Tuning a helical minibinder against an rRNA maturation factor

The surface this binder covers belongs to an rRNA maturation factor from the Microgenomates group. It has two neighbouring parts: a loop and the start of a helix, bordered by positive charges, and a largely hydrophobic patch where another helix turns back on itself. The structures and outcomes here come from a predictive model, so real binding may differ.

Target sequence: MLKVLIKKQSNYPISNLKIRKTLEAFFEKHGMVSDSVVYVSIVGEKTMLELARKYLGEKNTLHNVLSFTEGETKGEFVYPNDKMLRLGEIILCYPKIFSEAKEEGVMIEKKALDLVEHAGLHLMGIHHE

Starting binder, 94 residues: NEKDKPGNASEIELADEFDDVLSTAQNLILMSDSPEIRKQAHEGAKAGLKALIEKYKDYKDPKVYKEIVKKNTKRGKDLEKLYLKKKKEAEANQ

This is the structural model for those sequences.
């Protein structure tokens, strides 16, 4: 079972329901047997630039998505003492995703969910294809 | 079935339904070049909010329900402001 915990810095319009369903489907599709939790944050440009600077050493590169495994995010969260495997965190930059979706002529929801799927694969440890 | 009633939904399920209605409409209003699609999205959000408020009126935790309705009513008002801004911009370009 995958638990998806979603936090938004603002009322960024990427549906929590659709993010949750997308990640749950990917968990099921890739046959994860352990009960797991993933954190999703939807942020603005300032926060994404700060994360890239802090964790990647990048000065002015704005990412549409970043993902960090549990070891990379331990300093950011107080994790409950439970039996769940903590996959890590997916960070979506709404303004960057919006501008890219508009430029590409696709709906933002389509682009955001595709990015969520890609990030989810990284956190689920898909290196055993 | 009593376990499937809206009153027994988790807080996350309740919040997610409101978020989905408002996020879907906001995306259409932000991205569409069609005044008619933006209008339909705004009207759909108002109808969807009304339907969800009625659907969950007997929710098991009235405090949580009221907080979620208050938050999403404010989000609905912000959505209306966005719709009117887009409408005004479209009219200025005629």
């Amino acid at each position: 079972m995958l638990k998806v915990l979603i936090k938004k810095q603002s009322n960024y319009p990427i549906s929590n329901l659709k993010i949750r369903k997308t990640l749950e489907a990917f968990f099921e599709k890739h046959g994860m047997v352990s009960d797991s939790v993933v954190y999703v944050s939807i942020v603005g440009e300032k926060t994404m630039l700060e994360l890239a600077r802090k964790y990647l050493g990048e000065k002015n590169t704005l990412h549409n998505v970043l993902s960090f495994t549990e070891g990379e995010t331990k300093g950011e969260f107080v994790y409950p003492n439970d039996k769940m495997l903590r996959l890590g965190e997916i960070i979506l930059c709404y303004p960057k995703i919006f501008s890219e979706a508009k430029e590409e002529g696709v709906m933002i929801e389509k682009k955001a969910l595709d990015l969520v799927e890609h990030a989810g694969l990284h956190l689920m440890g898909i290196h055993h294809e | 079935n009593e376990k499937d009633k809206p009153g027994n939904a988790s807080e996350i399920e309740l919040a997610d339904e409101f978020d989905d209605v408002l996020s879907t409409a906001q995306n259409l209003i932000l991205m569409s070049d069609s005044p008619e699609i933006r209008k339909q999205a705004h009207e759909g959000a108002k109808a969807g909010l009304k339907a969800l408020i009625e659907k969950y009126k007997d929710y098991k935790d009235p405090k949580v329900y009221k907080e979620i309705v208050k938050k999403n009513t404010k989000r609905g008002k912000d959505l209306e402001k966005l719709y009117l801004k887009k409408k005004k911009e479209a009219e200025a370009n005629q």

The binder lays its first helix across both parts. Its D16, D19 and D20 form salt bridges with the target's R20, K8 and K18, respectively. Further along, its S23, Q26 and N27 gather around target P13, while its L30 and M31 reach the hydrophobic patch. Every substitution below is in the binder.

1. With D19E+M31I+R75Y, the binder likely ranks far below the starting design. The model cannot place it confidently. D19 had paired with target K8, M31 had nestled among target F98, A101, K102, M107 and I108, and R75, on the third helix, had touched target N11. A longer acid or a branched side chain may fit poorly, but the three effects cannot be separated.

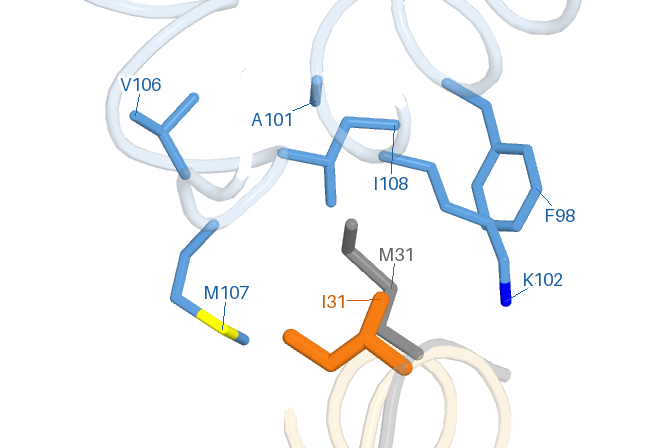
M31I overlaid on the earlier pose near target F98, M107 and I108, with the old side chain gray, the new one orange and target residues blue. Dashes in these pictures mark polar contacts in a single prediction; the text goes by what most predictions agree on, which may be fewer bonds.

2. With D58G, the binder appears to bind just as tightly in the model. Neither residue at this loop position keeps any contact with the target, which probably explains the tolerance. The starting design stays.

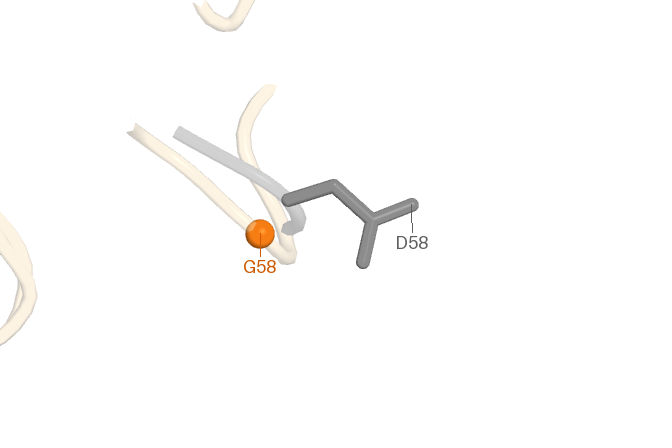
D58G, with no target residue near enough to draw.

3. With K3V+S23A+N27D, predicted affinity rises sharply. Position 3 stays clear of the target, and A23 rests on target P13 and S15 as serine did. Position 27 changes partners: asparagine hydrogen-bonded to the target's P13 backbone, whereas aspartate bonds to the backbone of I108 and E109 and packs against M107 and I108. A carboxylate suits exposed backbone NH groups, which may outweigh the nearby negative charge of target E109. No substitution is tested alone, so they share the credit, and all three carry forward in the best design so far.

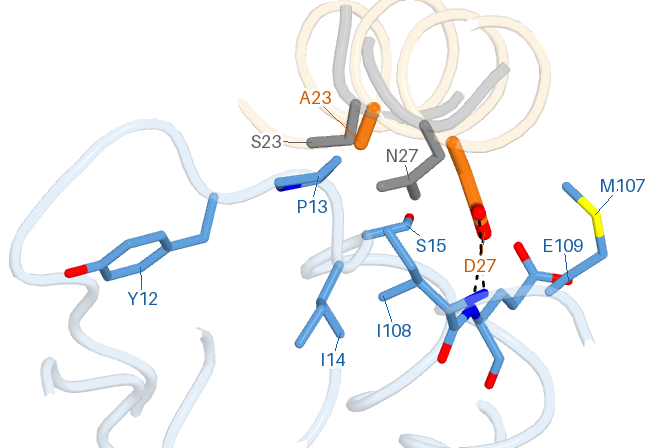
N27D and S23A beside target P13, S15, I108 and E109.

4. Y59E: a much worse binder by prediction, with no reliable placement on the target. Y59 sits in a loop and had no lasting target contact, so the interface offers no explanation. The tyrosine may support the binder's own fold.

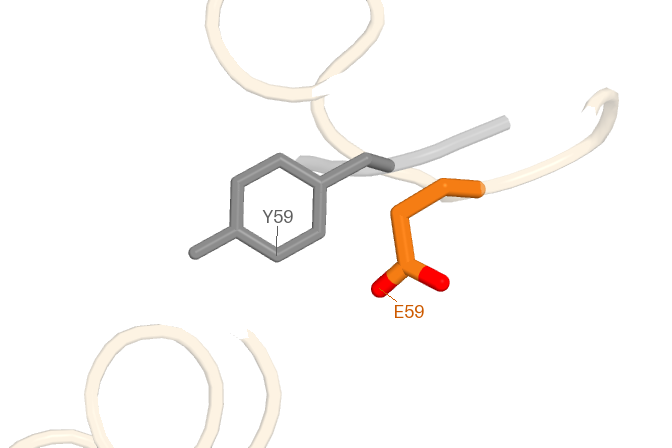
Y59E, with no target residue within drawing range.

5. With D20E+A23L+D27K, the binder is expected to rank far below the best design so far. Its position becomes uncertain. D20 had engaged target S15, L17 and K18, and glutamate shifts that charge outward. Leucine adds bulk where A23 lay close against the target loop, and lysine cannot accept hydrogen bonds as D27 can. Any of these could be responsible.

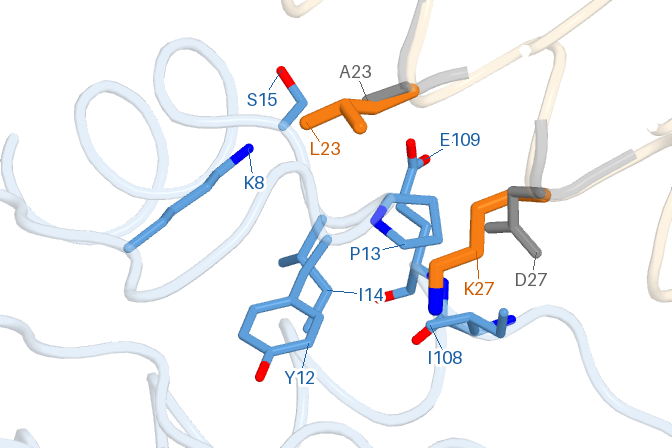
D27K and A23L overlaid on the earlier pose, near target P13, S15, I108 and E109.

6. With D16L+D27S+R75Y, the binder appears to bind far less tightly, and the model settles on no clear arrangement. Leucine cannot keep D16's salt bridge to target R20, and serine may be too short for D27's backbone bonds. Tyrosine removes the charge R75 held near target K8, but any benefit is hidden in the combination.

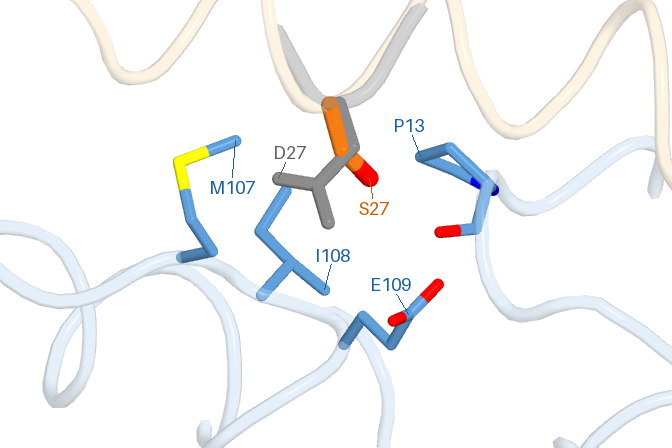
D27S overlaid on the earlier pose, beside target M107, I108 and E109.

7. With L22Y, computed affinity falls steeply. The complex is no longer confidently predicted, although L22 had no persistent target contact. Perhaps the larger ring disturbs how the first helix packs within the binder.

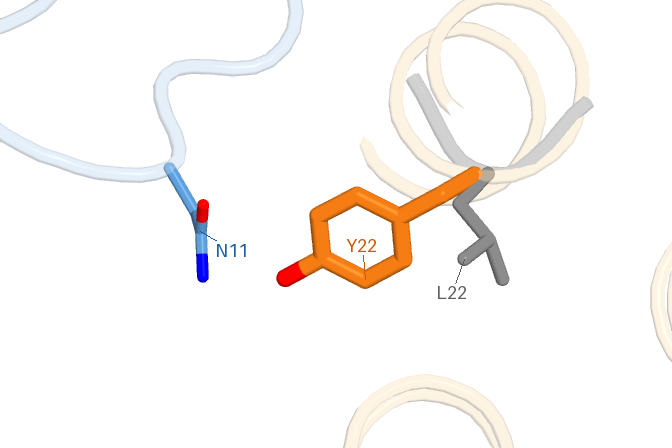
L22Y overlaid on the earlier pose, with target N11.

8. M31W: a far weaker binder in the prediction. Tryptophan packs on target V106 and M107 and gains hydrogen bonds to K102 and V106, but gives up methionine's packing on F98, A101, K102 and I108. The binder's D27 also loses touch with target M107. The rigid ring seems unable to settle where flexible methionine did, and the new bonds do not compensate.

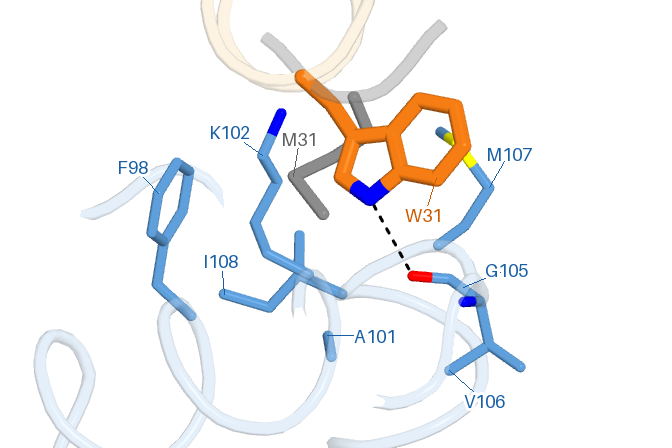
M31W among target F98, K102, V106, M107 and I108.

9. With D20Q+D27L+L28Y, the binder likely ranks well beneath the best design so far. No dependable pose emerges. Glutamine lacks the charge that paired D20 with target K18, leucine cannot make D27's hydrogen bonds, and tyrosine enlarges a residue that lay against target M107. Each is a plausible cost.

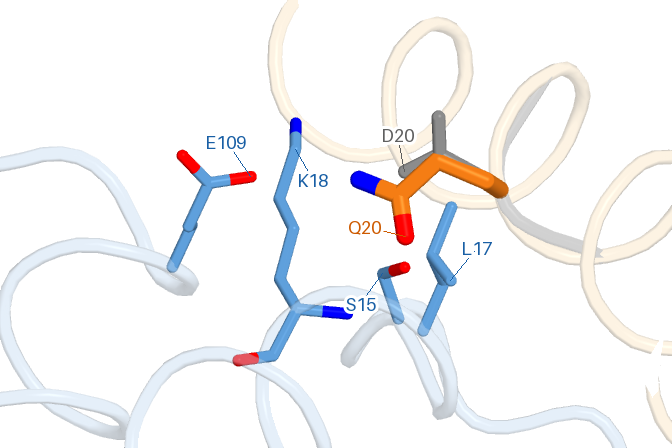
D20Q overlaid on the earlier pose, near target S15, L17, K18 and E109.

10. With I12M, the modelled binder holds the target much less tightly. Isoleucine, early in the first helix, only grazed target R20, while methionine packs against it. The added contact does not account for the drop.

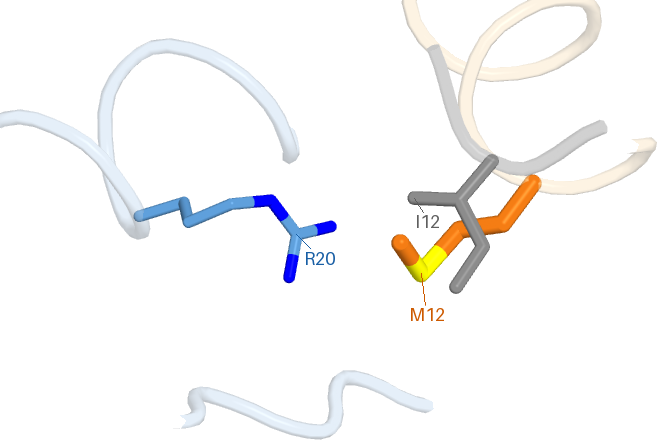
I12M next to target R20.

11. With D19N+D20M+R75K, expected affinity drops a long way, and the model is unsure where the binder sits. Lysine keeps the charge at position 75, but the other substitutions remove the acids paired with target K8 and K18. Losing both salt bridges is a likely cause, though this mutant cannot prove it.

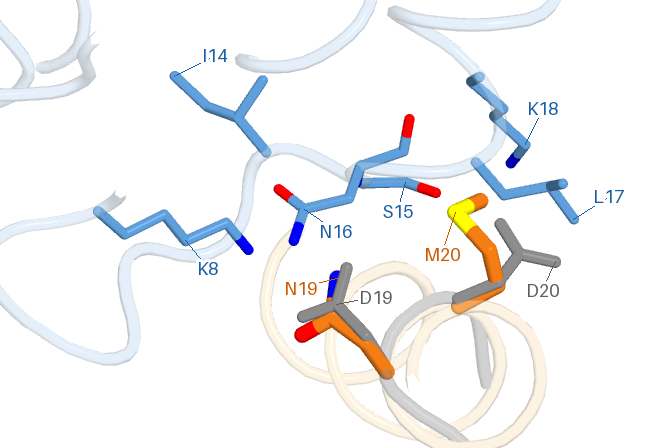
D20M and D19N overlaid on the earlier pose, near target K8, S15, N16 and K18.

12. Q26M: a better predicted binder. Both side chains pack on target P13, but methionine offers a nonpolar surface that probably suits the proline ring better than an amide does. The binder's A23 also gains contact with target I14, and its D27 no longer sits close to the charge of target E109, suggesting a small shift in seating. M26 joins the best design so far.

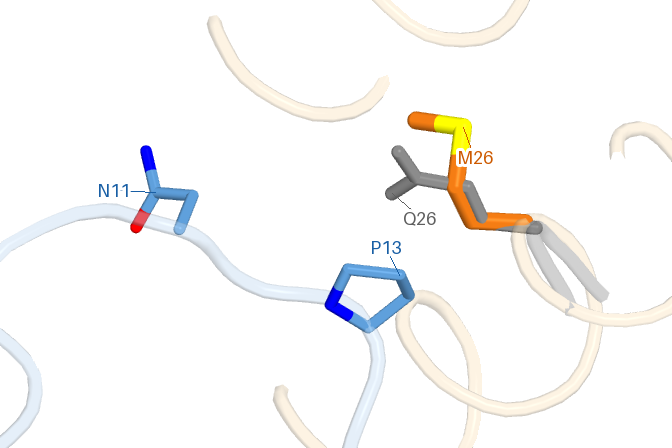
Q26M beside target N11 and P13.

13. With A23L+D27E+R75F, the binder is predicted to rank far below the best design so far. Its placement is doubtful. Leucine may crowd target P13, I14 and S15, where alanine fitted, and glutamate may overshoot the backbone that D27 bonded to. Phenylalanine replaces R75 beside target N11, further blurring the cause.

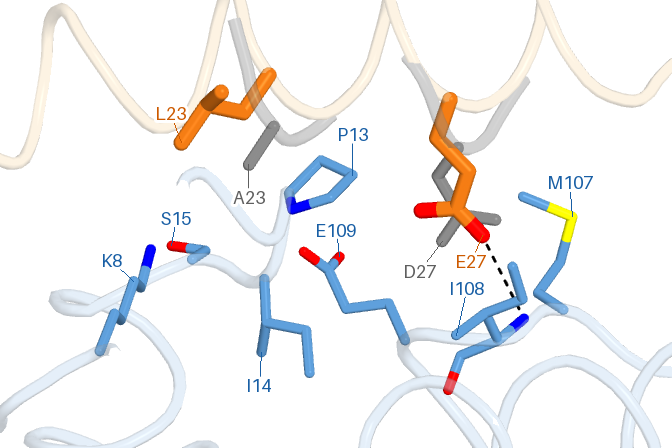
D27E and A23L near target P13, I14, S15, I108 and E109.

14. With D19Q, computed binding looks far looser, with no convincing pose. D19 had formed a salt bridge with target K8 and a hydrogen bond to the backbone of target N16. Glutamine is neutral and longer. Together with the mutants containing D19E and D19N, this suggests that both charge and reach matter, though only D19Q is tested alone.

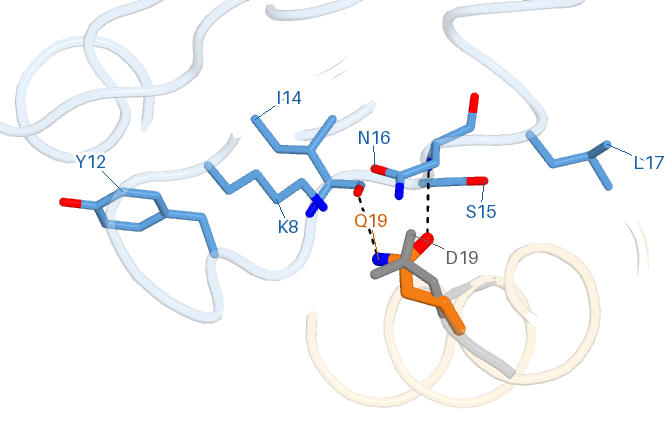
D19Q near target K8, S15 and N16.

15. With L30F, predicted affinity falls heavily. Leucine only brushed target P13, Y94, F98, K102 and I108, whereas phenylalanine packs on P13, F98 and I108. The contacts alone do not explain the loss, though the ring might wedge the helix away from its preferred seat.

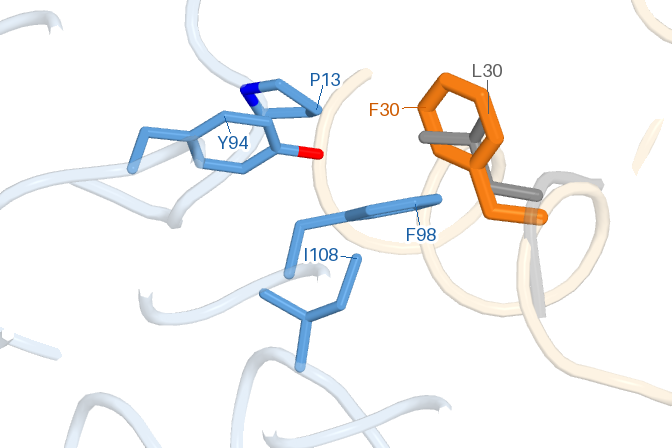
L30F among target P13, Y94, F98 and I108.

16. I12T: a much poorer binder, according to the model. Threonine skims target R20 just as isoleucine did, and the binder's L30 gains packing on target F98. Neither explains the result. Since methionine also fares badly here, isoleucine may serve the binder's own structure.

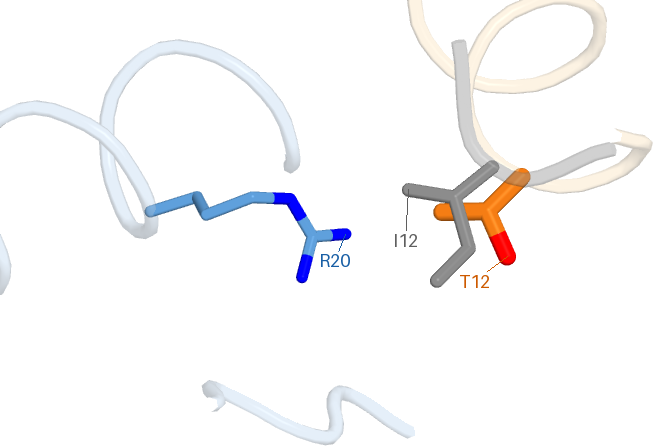
I12T next to target R20.

17. With D16N, the binder likely ranks far behind the best design so far. The model finds no trustworthy pose. D16 had packed on target L17 and paired with target R20. Asparagine keeps nearly the same shape without the charge, which points to the salt bridge as the important loss.

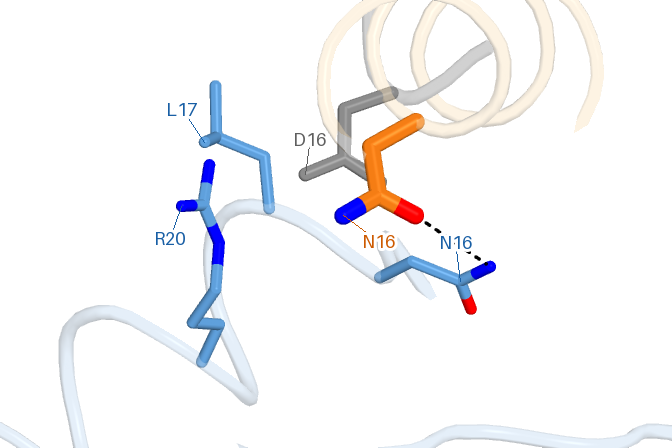
The binder's D16N beside target N16, L17 and R20.

The best design overall is mutant 12, carrying K3V+S23A+Q26M+N27D. It has a confidently modelled interface and is predicted to bind far better than the start.

Final binder: NEVDKPGNASEIELADEFDDVLATAMDLILMSDSPEIRKQAHEGAKAGLKALIEKYKDYKDPKVYKEIVKKNTKRGKDLEKLYLKKKKEAEANQ

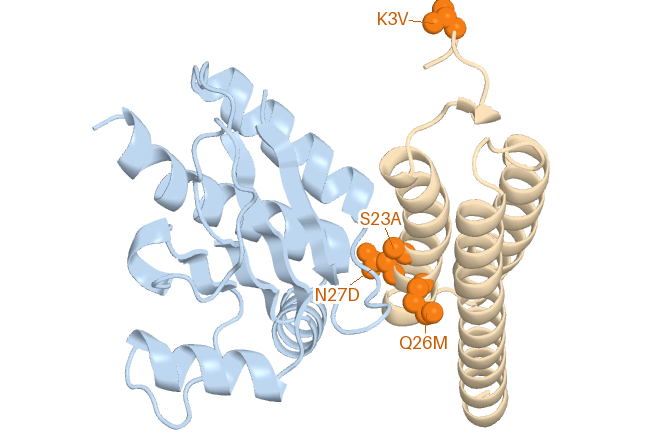
The final complex, with the target pale blue, the binder pale orange and side chains that differ from the start as orange spheres.

For this target, the predictions favor one helix that pairs short acids with close nonpolar packing. Aspartates at binder positions 16, 19 and 20 meet the target's R20, K8 and K18, with binder T24 also hydrogen-bonding to K18. Another aspartate at 27 grips the target backbone at I108 and E109. Single substitutions support the acids at 16 and 19, while the case for 20 and 27 rests on combinations.

The favored packing uses a small residue at binder position 23 against target P13, I14 and S15, methionine at 26 on P13, leucine at 28 on M107, and methionine at 31 in the patch around F98 and I108. The predictions argue against neutralizing or lengthening the aspartates, and against aromatic rings at binder positions 22, 30 and 31. They also favor keeping the binder's I12 and Y59, even though these make little or no contact with the target.